# A nanobody against an ABM domain-containing protein

The target is an ABM domain-containing protein from Bacillota.

Target sequence: MAKTAWIFSYKLRKNVTKEEFIECTQKLHDEVISKAKGFLSWEHYLQDQTWTDFVLWETEEDAKNATTVGQGKEVTEKFYACIQMQTCRALISQLVKQY

Starting nanobody, numbered sequentially along the chain: AVQLQASGGGFVQPGGSLRLSCAASGFTISNFNVGWFRQAPGKEREFVSYIYKVGDYTYYEDSVKGRFTISRDNSKNTVYLQMNSLRAEDTATYYCAANRLPDSRENAYDYWGQGTQVTVSS

Folding the sequences together gives this model.
Amino acid sequence: MAKTAWIFSYKLRKNVTKEEFIECTQKLHDEVISKAKGFLSWEHYLQDQTWTDFVLWETEEDAKNATTVGQGKEVTEKFYACIQMQTCRALISQLVKQY
Amino acid sequence: AVQLQASGGGFVQPGGSLRLSCAASGFTISNFNVGWFRQAPGKEREFVSYIYKVGDYTYYEDSVKGRFTISRDNSKNTVYLQMNSLRAEDTATYYCAANRLPDSRENAYDYWGQGTQVTVSS
């Protein structure tokens, strides 16, 4: 039973500020993601204009099931509306070793 | 067993229209993003269109914008590609593919459908 990460990278739409985006992710976290079974943490990293997110889950099953938890919710739609969706790159990756 | 079935291809005159279907069985299509790809003889497979499961947000390759429309009907567990104003260069085998996370690159799909042939006579 291995911890599992969503690893996303993407660029924001030009009309979206960092502050506006973080407001969107704060709401998505509080209303949806943090309540999902197995959620452990969500970290935002930024290099130049490219964001990279690590969302950690207790198990692979939890990570896969969580791909649907926000579906239909306004906070989820607003989050994706901030992003140039064609730039999204996504992985689900299992933890192999922690030192 | 999880399957995608692409269908609706055929022979059509330039300027005509076709509607392709990508029907899912063994899983719920509303939980997945869906992409369409095409491959003409002797050419690389190329991206056509993508529909995201959240908000039904859509994305199109430049050469098909304004002519093709991707849509979803969750009650029929199916995604469609409406192709209007068809041209000879649209002749290809069309494939649909589905994934859980929003990555439209060819190597990022969990499931691929069999192809359906579209032929546009010049």

All structures and binding outcomes here are computational predictions, and none has been measured.

## The CDR3 loop

Q: Binder Pro102 rests against target Phe8, Met85 and Cys88. What does p.Pro102Trp do?

A: It greatly underperforms the starting design in silico, so that design remains the incumbent, the best so far. No reliable pose emerges. In this version of the loop, losing proline's rigidity or adding a bulky indole may upset the fit.

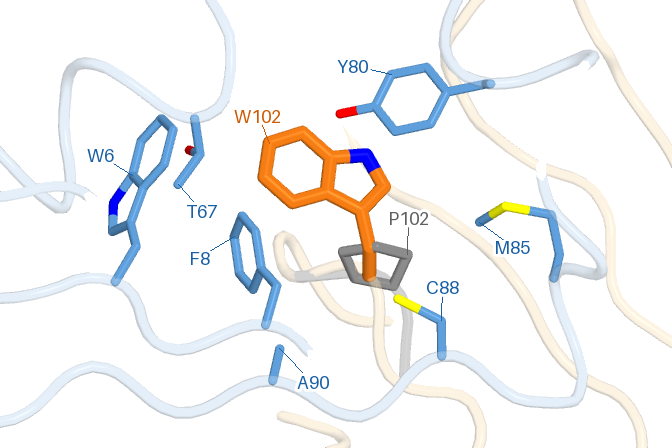
p.Pro102Trp, with the old side chain in gray, the new one in orange and target residues, including Phe8, Met85 and Cys88, in blue. Only one of the repeated predictions is pictured each time, with dashes for its possible hydrogen bonds; only those that persist from model to model count as bonds in the text.

Q: Next to Pro102, binder Asp103 touches target Arg89 and hydrogen-bonds to the backbone of target Ala90. How does p.Pro102Trp + p.Asp103His fare?

A: The modelled interaction gets much weaker, and the binder cannot be placed with confidence. The tryptophan is already costly alone, so this round says little about histidine.

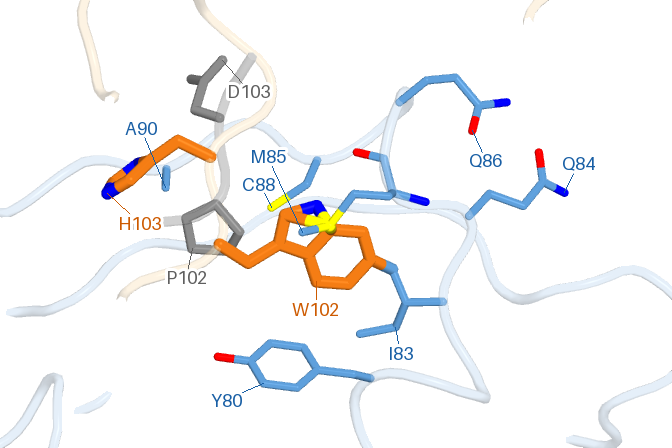
p.Pro102Trp + p.Asp103His with target Tyr80, Met85, Cys88 and Ala90.

Q: What if only the partner of target Arg89 and Ala90 changes, through p.Asp103Trp?

A: The substitution is predicted to be strongly deleterious, with no dependable pose. A small acid plausibly suits a spot beside an arginine and a backbone hydrogen-bond partner, whereas tryptophan is large and uncharged.

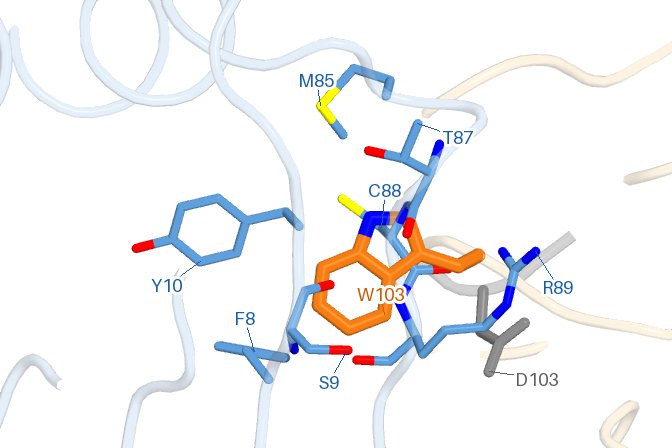
p.Asp103Trp overlaid on the incumbent's pose, with target Phe8, Tyr10, Cys88 and Arg89.

## CDR1, CDR2 and their CDR3 neighbours

Q: Binder Asn31 touches target Thr68, while binder Val54 lies against target Thr76, Glu77 and Tyr80. What follows from p.Asn31Trp + p.Val54Ser?

A: The variant is less likely to bind, by the model, and its placement is uncertain. Serine may give up valine's nonpolar packing, or tryptophan may crowd its surroundings; the effects cannot be separated.

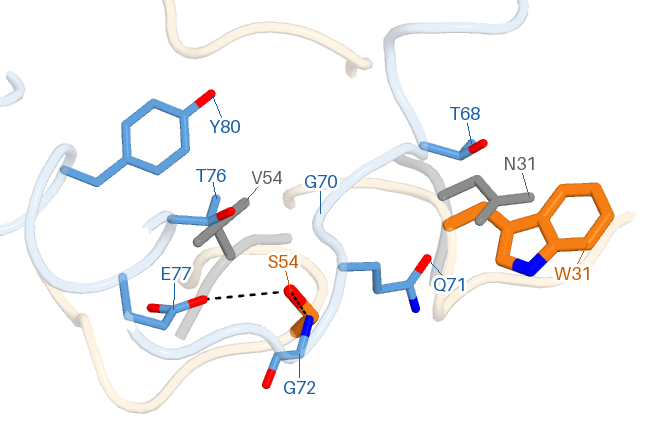
p.Asn31Trp + p.Val54Ser with target Thr68, Gln71, Glu77 and Tyr80.

Q: The backbone of binder Ser30 hydrogen-bonds to target Gln71, and binder Gly55 has no consistent target contact. What is the effect of p.Ser30Asp + p.Gly55Arg?

A: The pair is predicted to be neutral, and the incumbent stays. Asp30 keeps the hydrogen bond and Arg55 reaches target Glu77, but binder Pro102 loses touch with target Met85. The gain and loss may cancel.

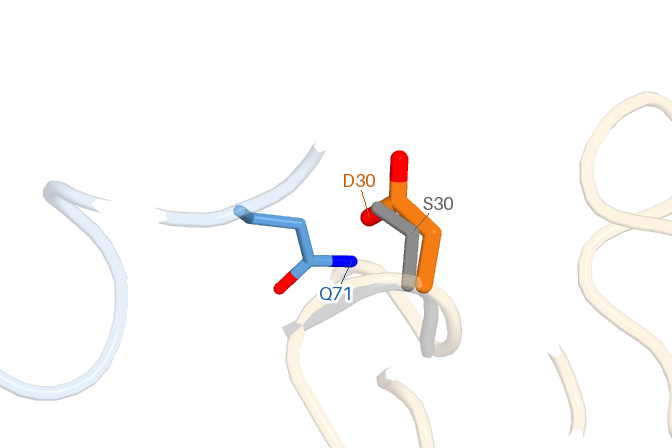
p.Ser30Asp beside target Gln71.

Q: Binder Arg105 lies against target Arg89, bringing two positive charges together. What happens when it changes along with the noncontacting Gly55, in p.Gly55Val + p.Arg105Trp?

A: The design underperforms by a wide margin in silico and yields no trustworthy pose. Valine could restrict a backbone that needs glycine's freedom, or tryptophan could be a poor replacement for arginine.

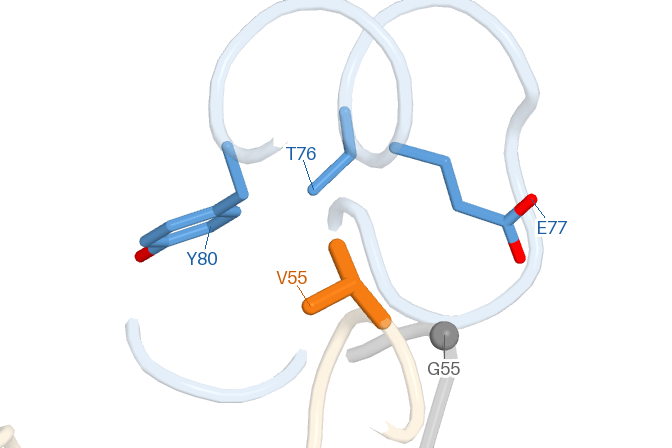
p.Gly55Val superimposed on the incumbent's pose, with target Thr76, Glu77 and Tyr80.

Q: On its own, p.Arg105Ile removes the like charge next to target Arg89. How does the model respond?

A: Binding is predicted to be far less likely, and no clear pose forms. The arginine is evidently worth more than any repulsion costs, perhaps because its long side chain packs along target Arg89 in a way that branched isoleucine cannot.

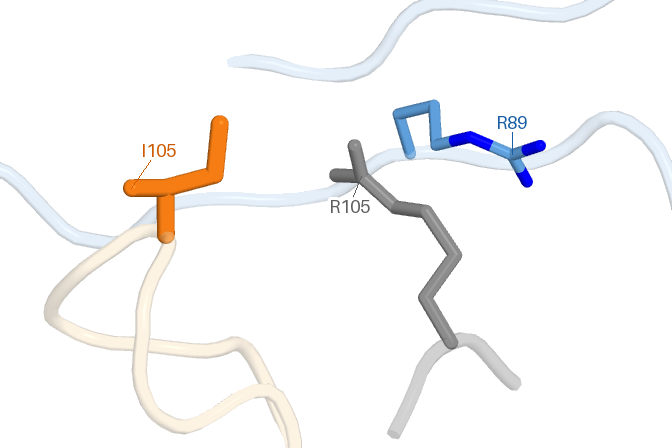
p.Arg105Ile placed on the incumbent's pose, beside target Arg89.

Q: Binder Tyr57 touches target Met85, binder Val54 meets the target helix around Glu77, and binder Asp103 bonds to target Ala90. What comes of p.Val54Tyr + p.Tyr57Val + p.Asp103Trp?

A: The modelled interaction weakens sharply, leaving no reliable contacts to read. Since p.Asp103Trp is highly unfavorable alone, it could account for the result, and the CDR2 substitutions cannot be judged.

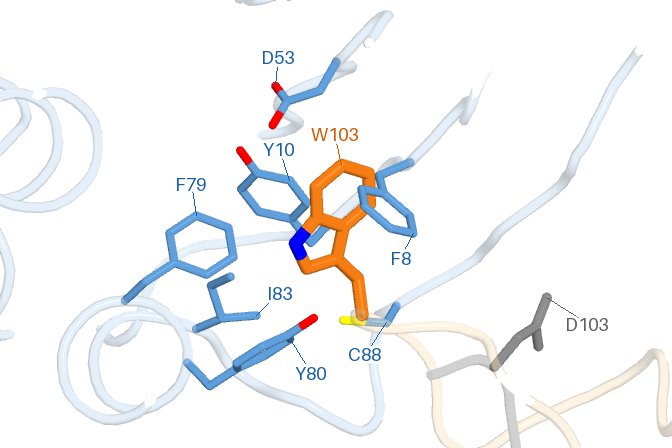
p.Asp103Trp overlaid on the incumbent's pose, with target Phe8, Tyr10, Phe79 and Cys88.

Q: Binder Ser30 meets target Gln71 through its backbone. What does p.Ser30His change?

A: The variant performs about as well as the incumbent in silico and is not kept. His30 retains the hydrogen bond and also leans on target Gln71. A bond made by the main chain would explain why both histidine and aspartate are tolerated.

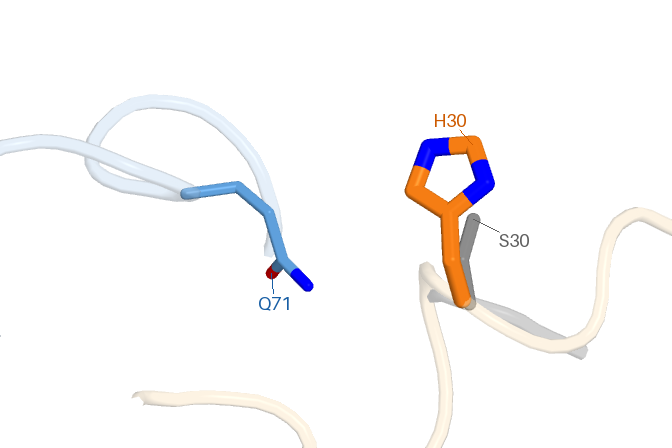
p.Ser30His beside target Gln71.

Q: Binder Lys53 hydrogen-bonds to the backbone of target Thr67, and binder Pro102 sits on target Phe8, Met85 and Cys88. How does p.Lys53Gly + p.Pro102Gly compare?

A: It is predicted to be deleterious, and the pose is unresolved. The glycines remove contacting side chains and probably loosen both loops, though neither can be blamed individually.

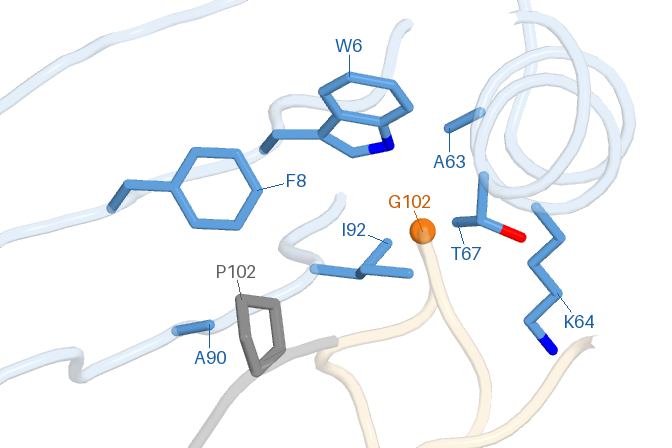
p.Pro102Gly set on the incumbent's pose, with target Trp6, Phe8, Thr67 and Ala90.

## Around target Met85 and Phe8

Q: Binder Tyr52 lies against target Met85 and hydrogen-bonds to the target backbone at Met85 and Gln86. What does p.Tyr52Met do?

A: The modelled interaction gets weaker, with no well-defined pose. Methionine is hydrophobic but lacks both the flat ring and the hydroxyl, and either loss could matter.

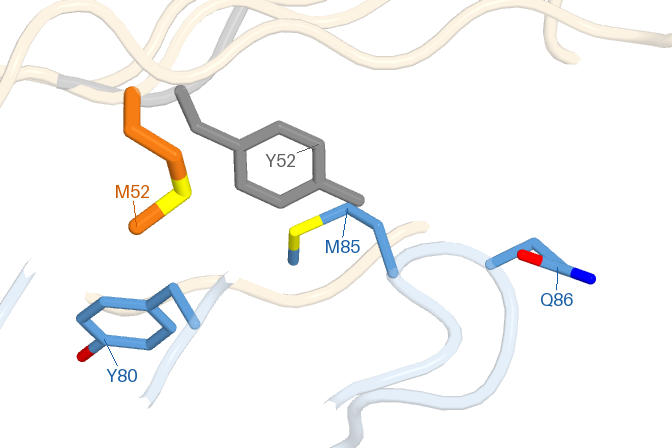
p.Tyr52Met with target Tyr80, Met85 and Gln86.

Q: Binder Leu101 nestles against target Phe8, Ala90 and Ile92, while binder Lys53 bonds to the backbone of target Thr67. What follows from p.Lys53Asn + p.Leu101Tyr?

A: The pair outperforms the incumbent in silico and is carried forward. Tyr101 contacts target Trp6, Phe8, Thr67 and Ile92. Asn53 preserves the bond to target Thr67 and adds one from its own backbone to target Gln71.

Elsewhere, binder Arg100 gains target Lys64, binder Val54 trades target Glu77 for Gln71, and binder Tyr52 loses its bond to target Gln86. A tyrosine ring plausibly suits the aromatic patch on the target's strands, but either substitution could supply the gain.

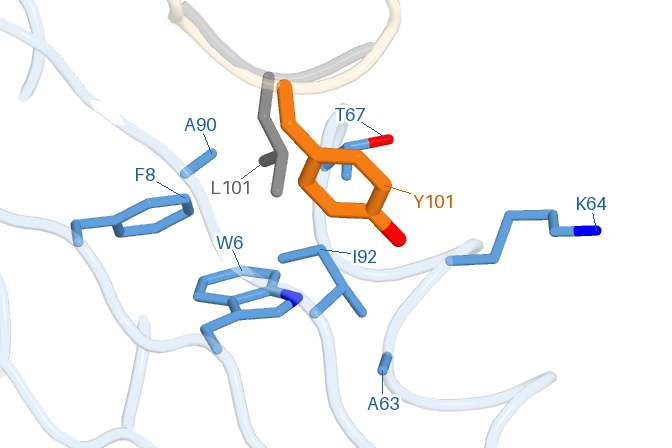
p.Leu101Tyr with target Trp6, Phe8, Thr67 and Ile92.

Q: In the new incumbent, binder Tyr52 rests on target Tyr80 and Met85. How does p.Tyr52Trp fare?

A: The substitution is predicted to be beneficial and joins the incumbent. Trp52 keeps both partners and extends to target Ile83. The broader ring probably covers this nonpolar patch better. Together with the methionine result, this suggests a preference for an aromatic ring, with the hydroxyl now dispensable.

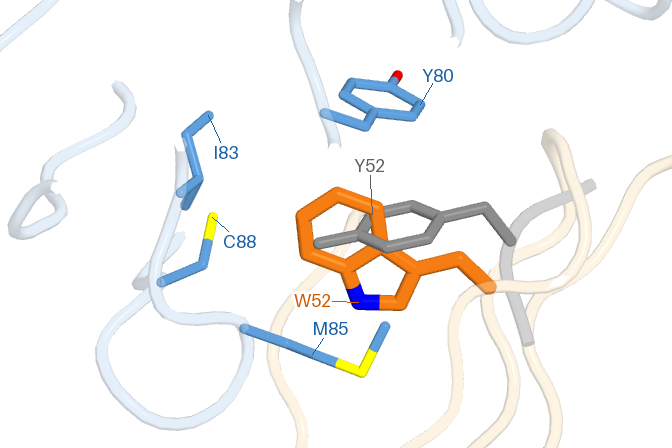
p.Tyr52Trp with target Tyr80, Ile83 and Met85.

Q: Binder Phe32 has no lasting target contact, binder Pro102 now touches target Phe8 and Cys88, and binder Ser104 grazes target Gln86 and Cys88. What is the effect of p.Phe32Tyr + p.Pro102Trp + p.Ser104Met?

A: The variant is less likely to bind, by the model, and is dropped. Trp102 meets target Phe8, Tyr80 and Met85 and hydrogen-bonds to that tyrosine. Met104 lies on target Gln86, and Tyr32 still lacks a steady partner.

Binder Arg100 gains a bond to the backbone of target Lys64, but binder Tyr50 loses target Met85, and binder Trp52 loses target Tyr80 and Ile83. The enlarged CDR3 may compete with CDR2 for this surface, though that alone need not explain the outcome.

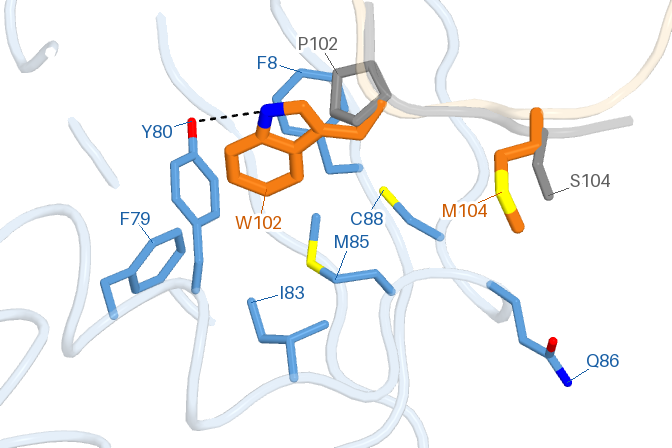
p.Pro102Trp + p.Ser104Met with target Phe8, Tyr80, Met85 and Gln86.

Q: Binder Tyr109 has no consistent target contact. With binder Pro102 again starting on target Phe8 and Cys88, and binder Ser104 brushing target Gln86 and Cys88, what does p.Pro102Trp + p.Ser104Met + p.Tyr109Met do?

A: The modelled interaction gets stronger, and all three substitutions enter the incumbent. Trp102 contacts target Phe8, Thr67 and Tyr80, Met104 touches target Gln86, and Met109 finds no steady partner. Binder Trp52 gains target Gln86, while Tyr50 and Trp52 suffer the same losses as in the previous round.

The contacts do not readily explain the reversal. The two variants differ only at binder positions 32 and 109, which may influence loop shape. Trp102, so costly in the starting design, seems to depend on its surroundings.

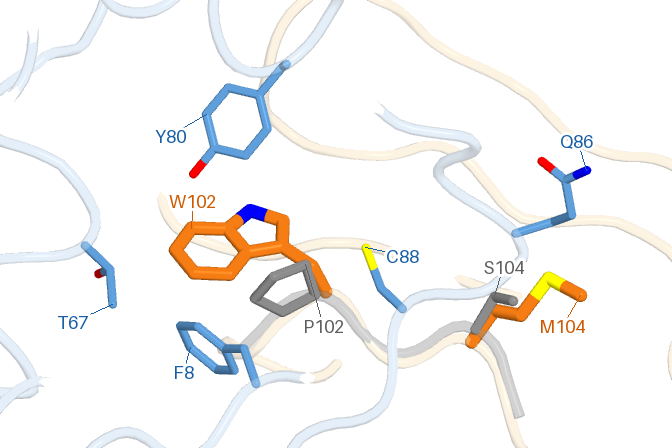
p.Pro102Trp + p.Ser104Met with target Phe8, Thr67, Tyr80 and Gln86.

Q: Binder Trp52 now touches target Met85 and Gln86. Binder Asp103 lies against target Arg89 and Ala90, bonding to the latter's backbone. How does p.Trp52Tyr + p.Asp103Leu compare?

A: It underperforms severely in silico, without a credible pose. The reversion undoes an earlier gain, and leucine's side chain cannot hydrogen-bond. Both may contribute.

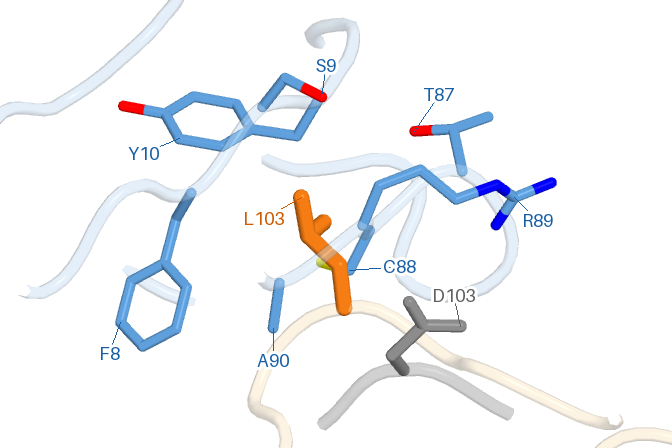
p.Asp103Leu superimposed on the incumbent's pose, with target Cys88, Arg89 and Ala90.

## Binder Tyr57 and Tyr59

Q: Binder Asn31 touches target Thr68, binder Tyr57 spans target Tyr80 and Met85, and binder Tyr59 rests on target Gln86. What comes of p.Asn31Asp + p.Tyr57His + p.Tyr59Met?

A: The combination is predicted to be highly deleterious, and its pose is unreliable. Replacing both tyrosines may reduce packing, and the added negative charge may be unwelcome, but no single cause is isolated.

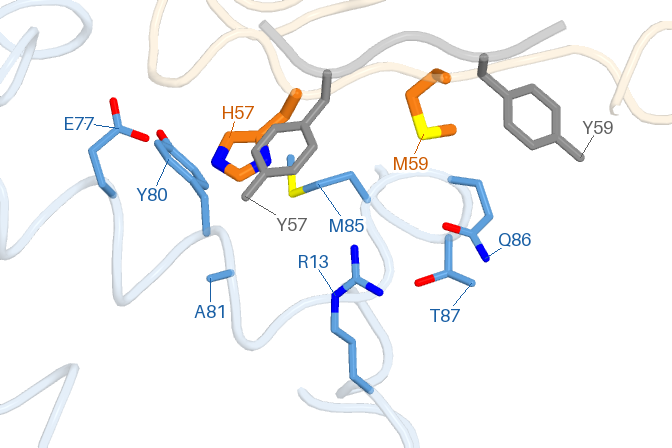
p.Tyr57His + p.Tyr59Met with target Tyr80, Met85 and Gln86.

Q: Binder Arg100 lies along target Lys64 and Thr67, and binder Tyr59 covers target Gln86. What happens with p.Tyr59Asn + p.Arg100Gln?

A: By the model, the variant is much less likely to bind, and it settles into no clear position. The shorter amide side chains may fail to reach the surfaces their predecessors cover.

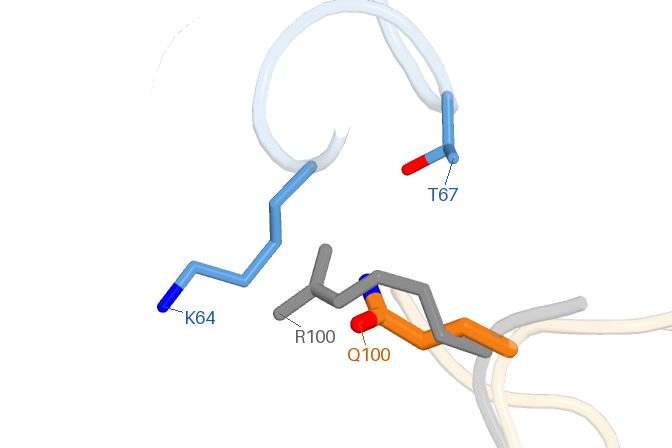
p.Arg100Gln placed on the incumbent's pose, with target Lys64 and Thr67.

Q: Binder Tyr57 contacts target Tyr80 and Met85. What does p.Tyr57Trp do?

A: The modelled interaction becomes far weaker, so the incumbent stands. Trp57 keeps target Tyr80 but loses Met85, suggesting that the larger ring cannot sit where it would bridge both.

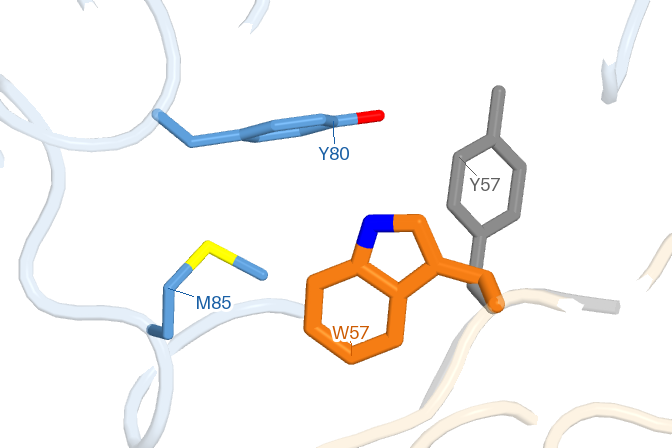
p.Tyr57Trp with target Tyr80 and Met85, the incumbent overlaid on the variant's pose.

## The whole interface

The best design carries p.Tyr52Trp + p.Lys53Asn + p.Leu101Tyr + p.Pro102Trp + p.Ser104Met + p.Tyr109Met. It far outperforms the starting nanobody in silico, and its interface is predicted with confidence.

Final sequence: AVQLQASGGGFVQPGGSLRLSCAASGFTISNFNVGWFRQAPGKEREFVSYIWNVGDYTYYEDSVKGRFTISRDNSKNTVYLQMNSLRAEDTATYYCAANRYWDMRENAMDYWGQGTQVTVSS

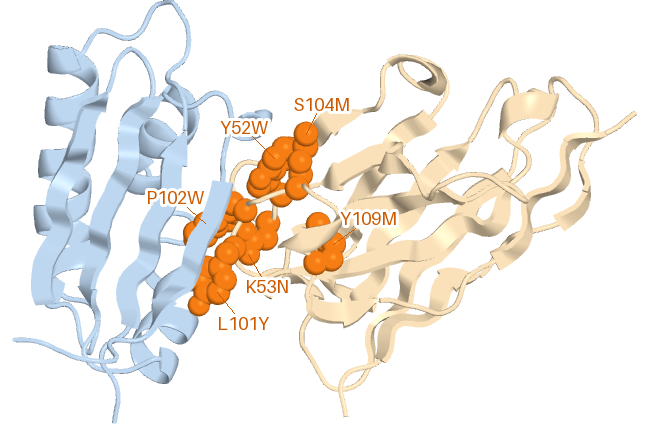
The final complex, with the target in pale blue, the binder in pale orange and side chains that differ from the start as orange spheres.

The predictions favor aromatic side chains over two neighbouring target patches. Binder Tyr101 and Trp102 cover the surface around target Trp6, Phe8, Thr67 and Ile92, while binder Trp52, Tyr57 and Tyr59, with the small nonpolar Val54, cover target Tyr80, Met85 and Gln86. Only Trp52 shows a gain by itself. Tyr101 is best kept with Asn53, and Trp102 with Met104 and Met109 on top of those earlier changes.

The predictions also favor keeping the binder's charged CDR3 residues: Asp103 for its hydrogen bond to the backbone of target Ala90, Arg105 against target Arg89 despite the like charge and, less certainly, Arg100 along target Lys64 and Thr67. Binder position 30 tolerates change. The models argue against bulky or nonpolar replacements at binder position 103, hydrophobic ones at 105, methionine at 52, tryptophan at 57, and tryptophan placed alone at 102 in the starting loop.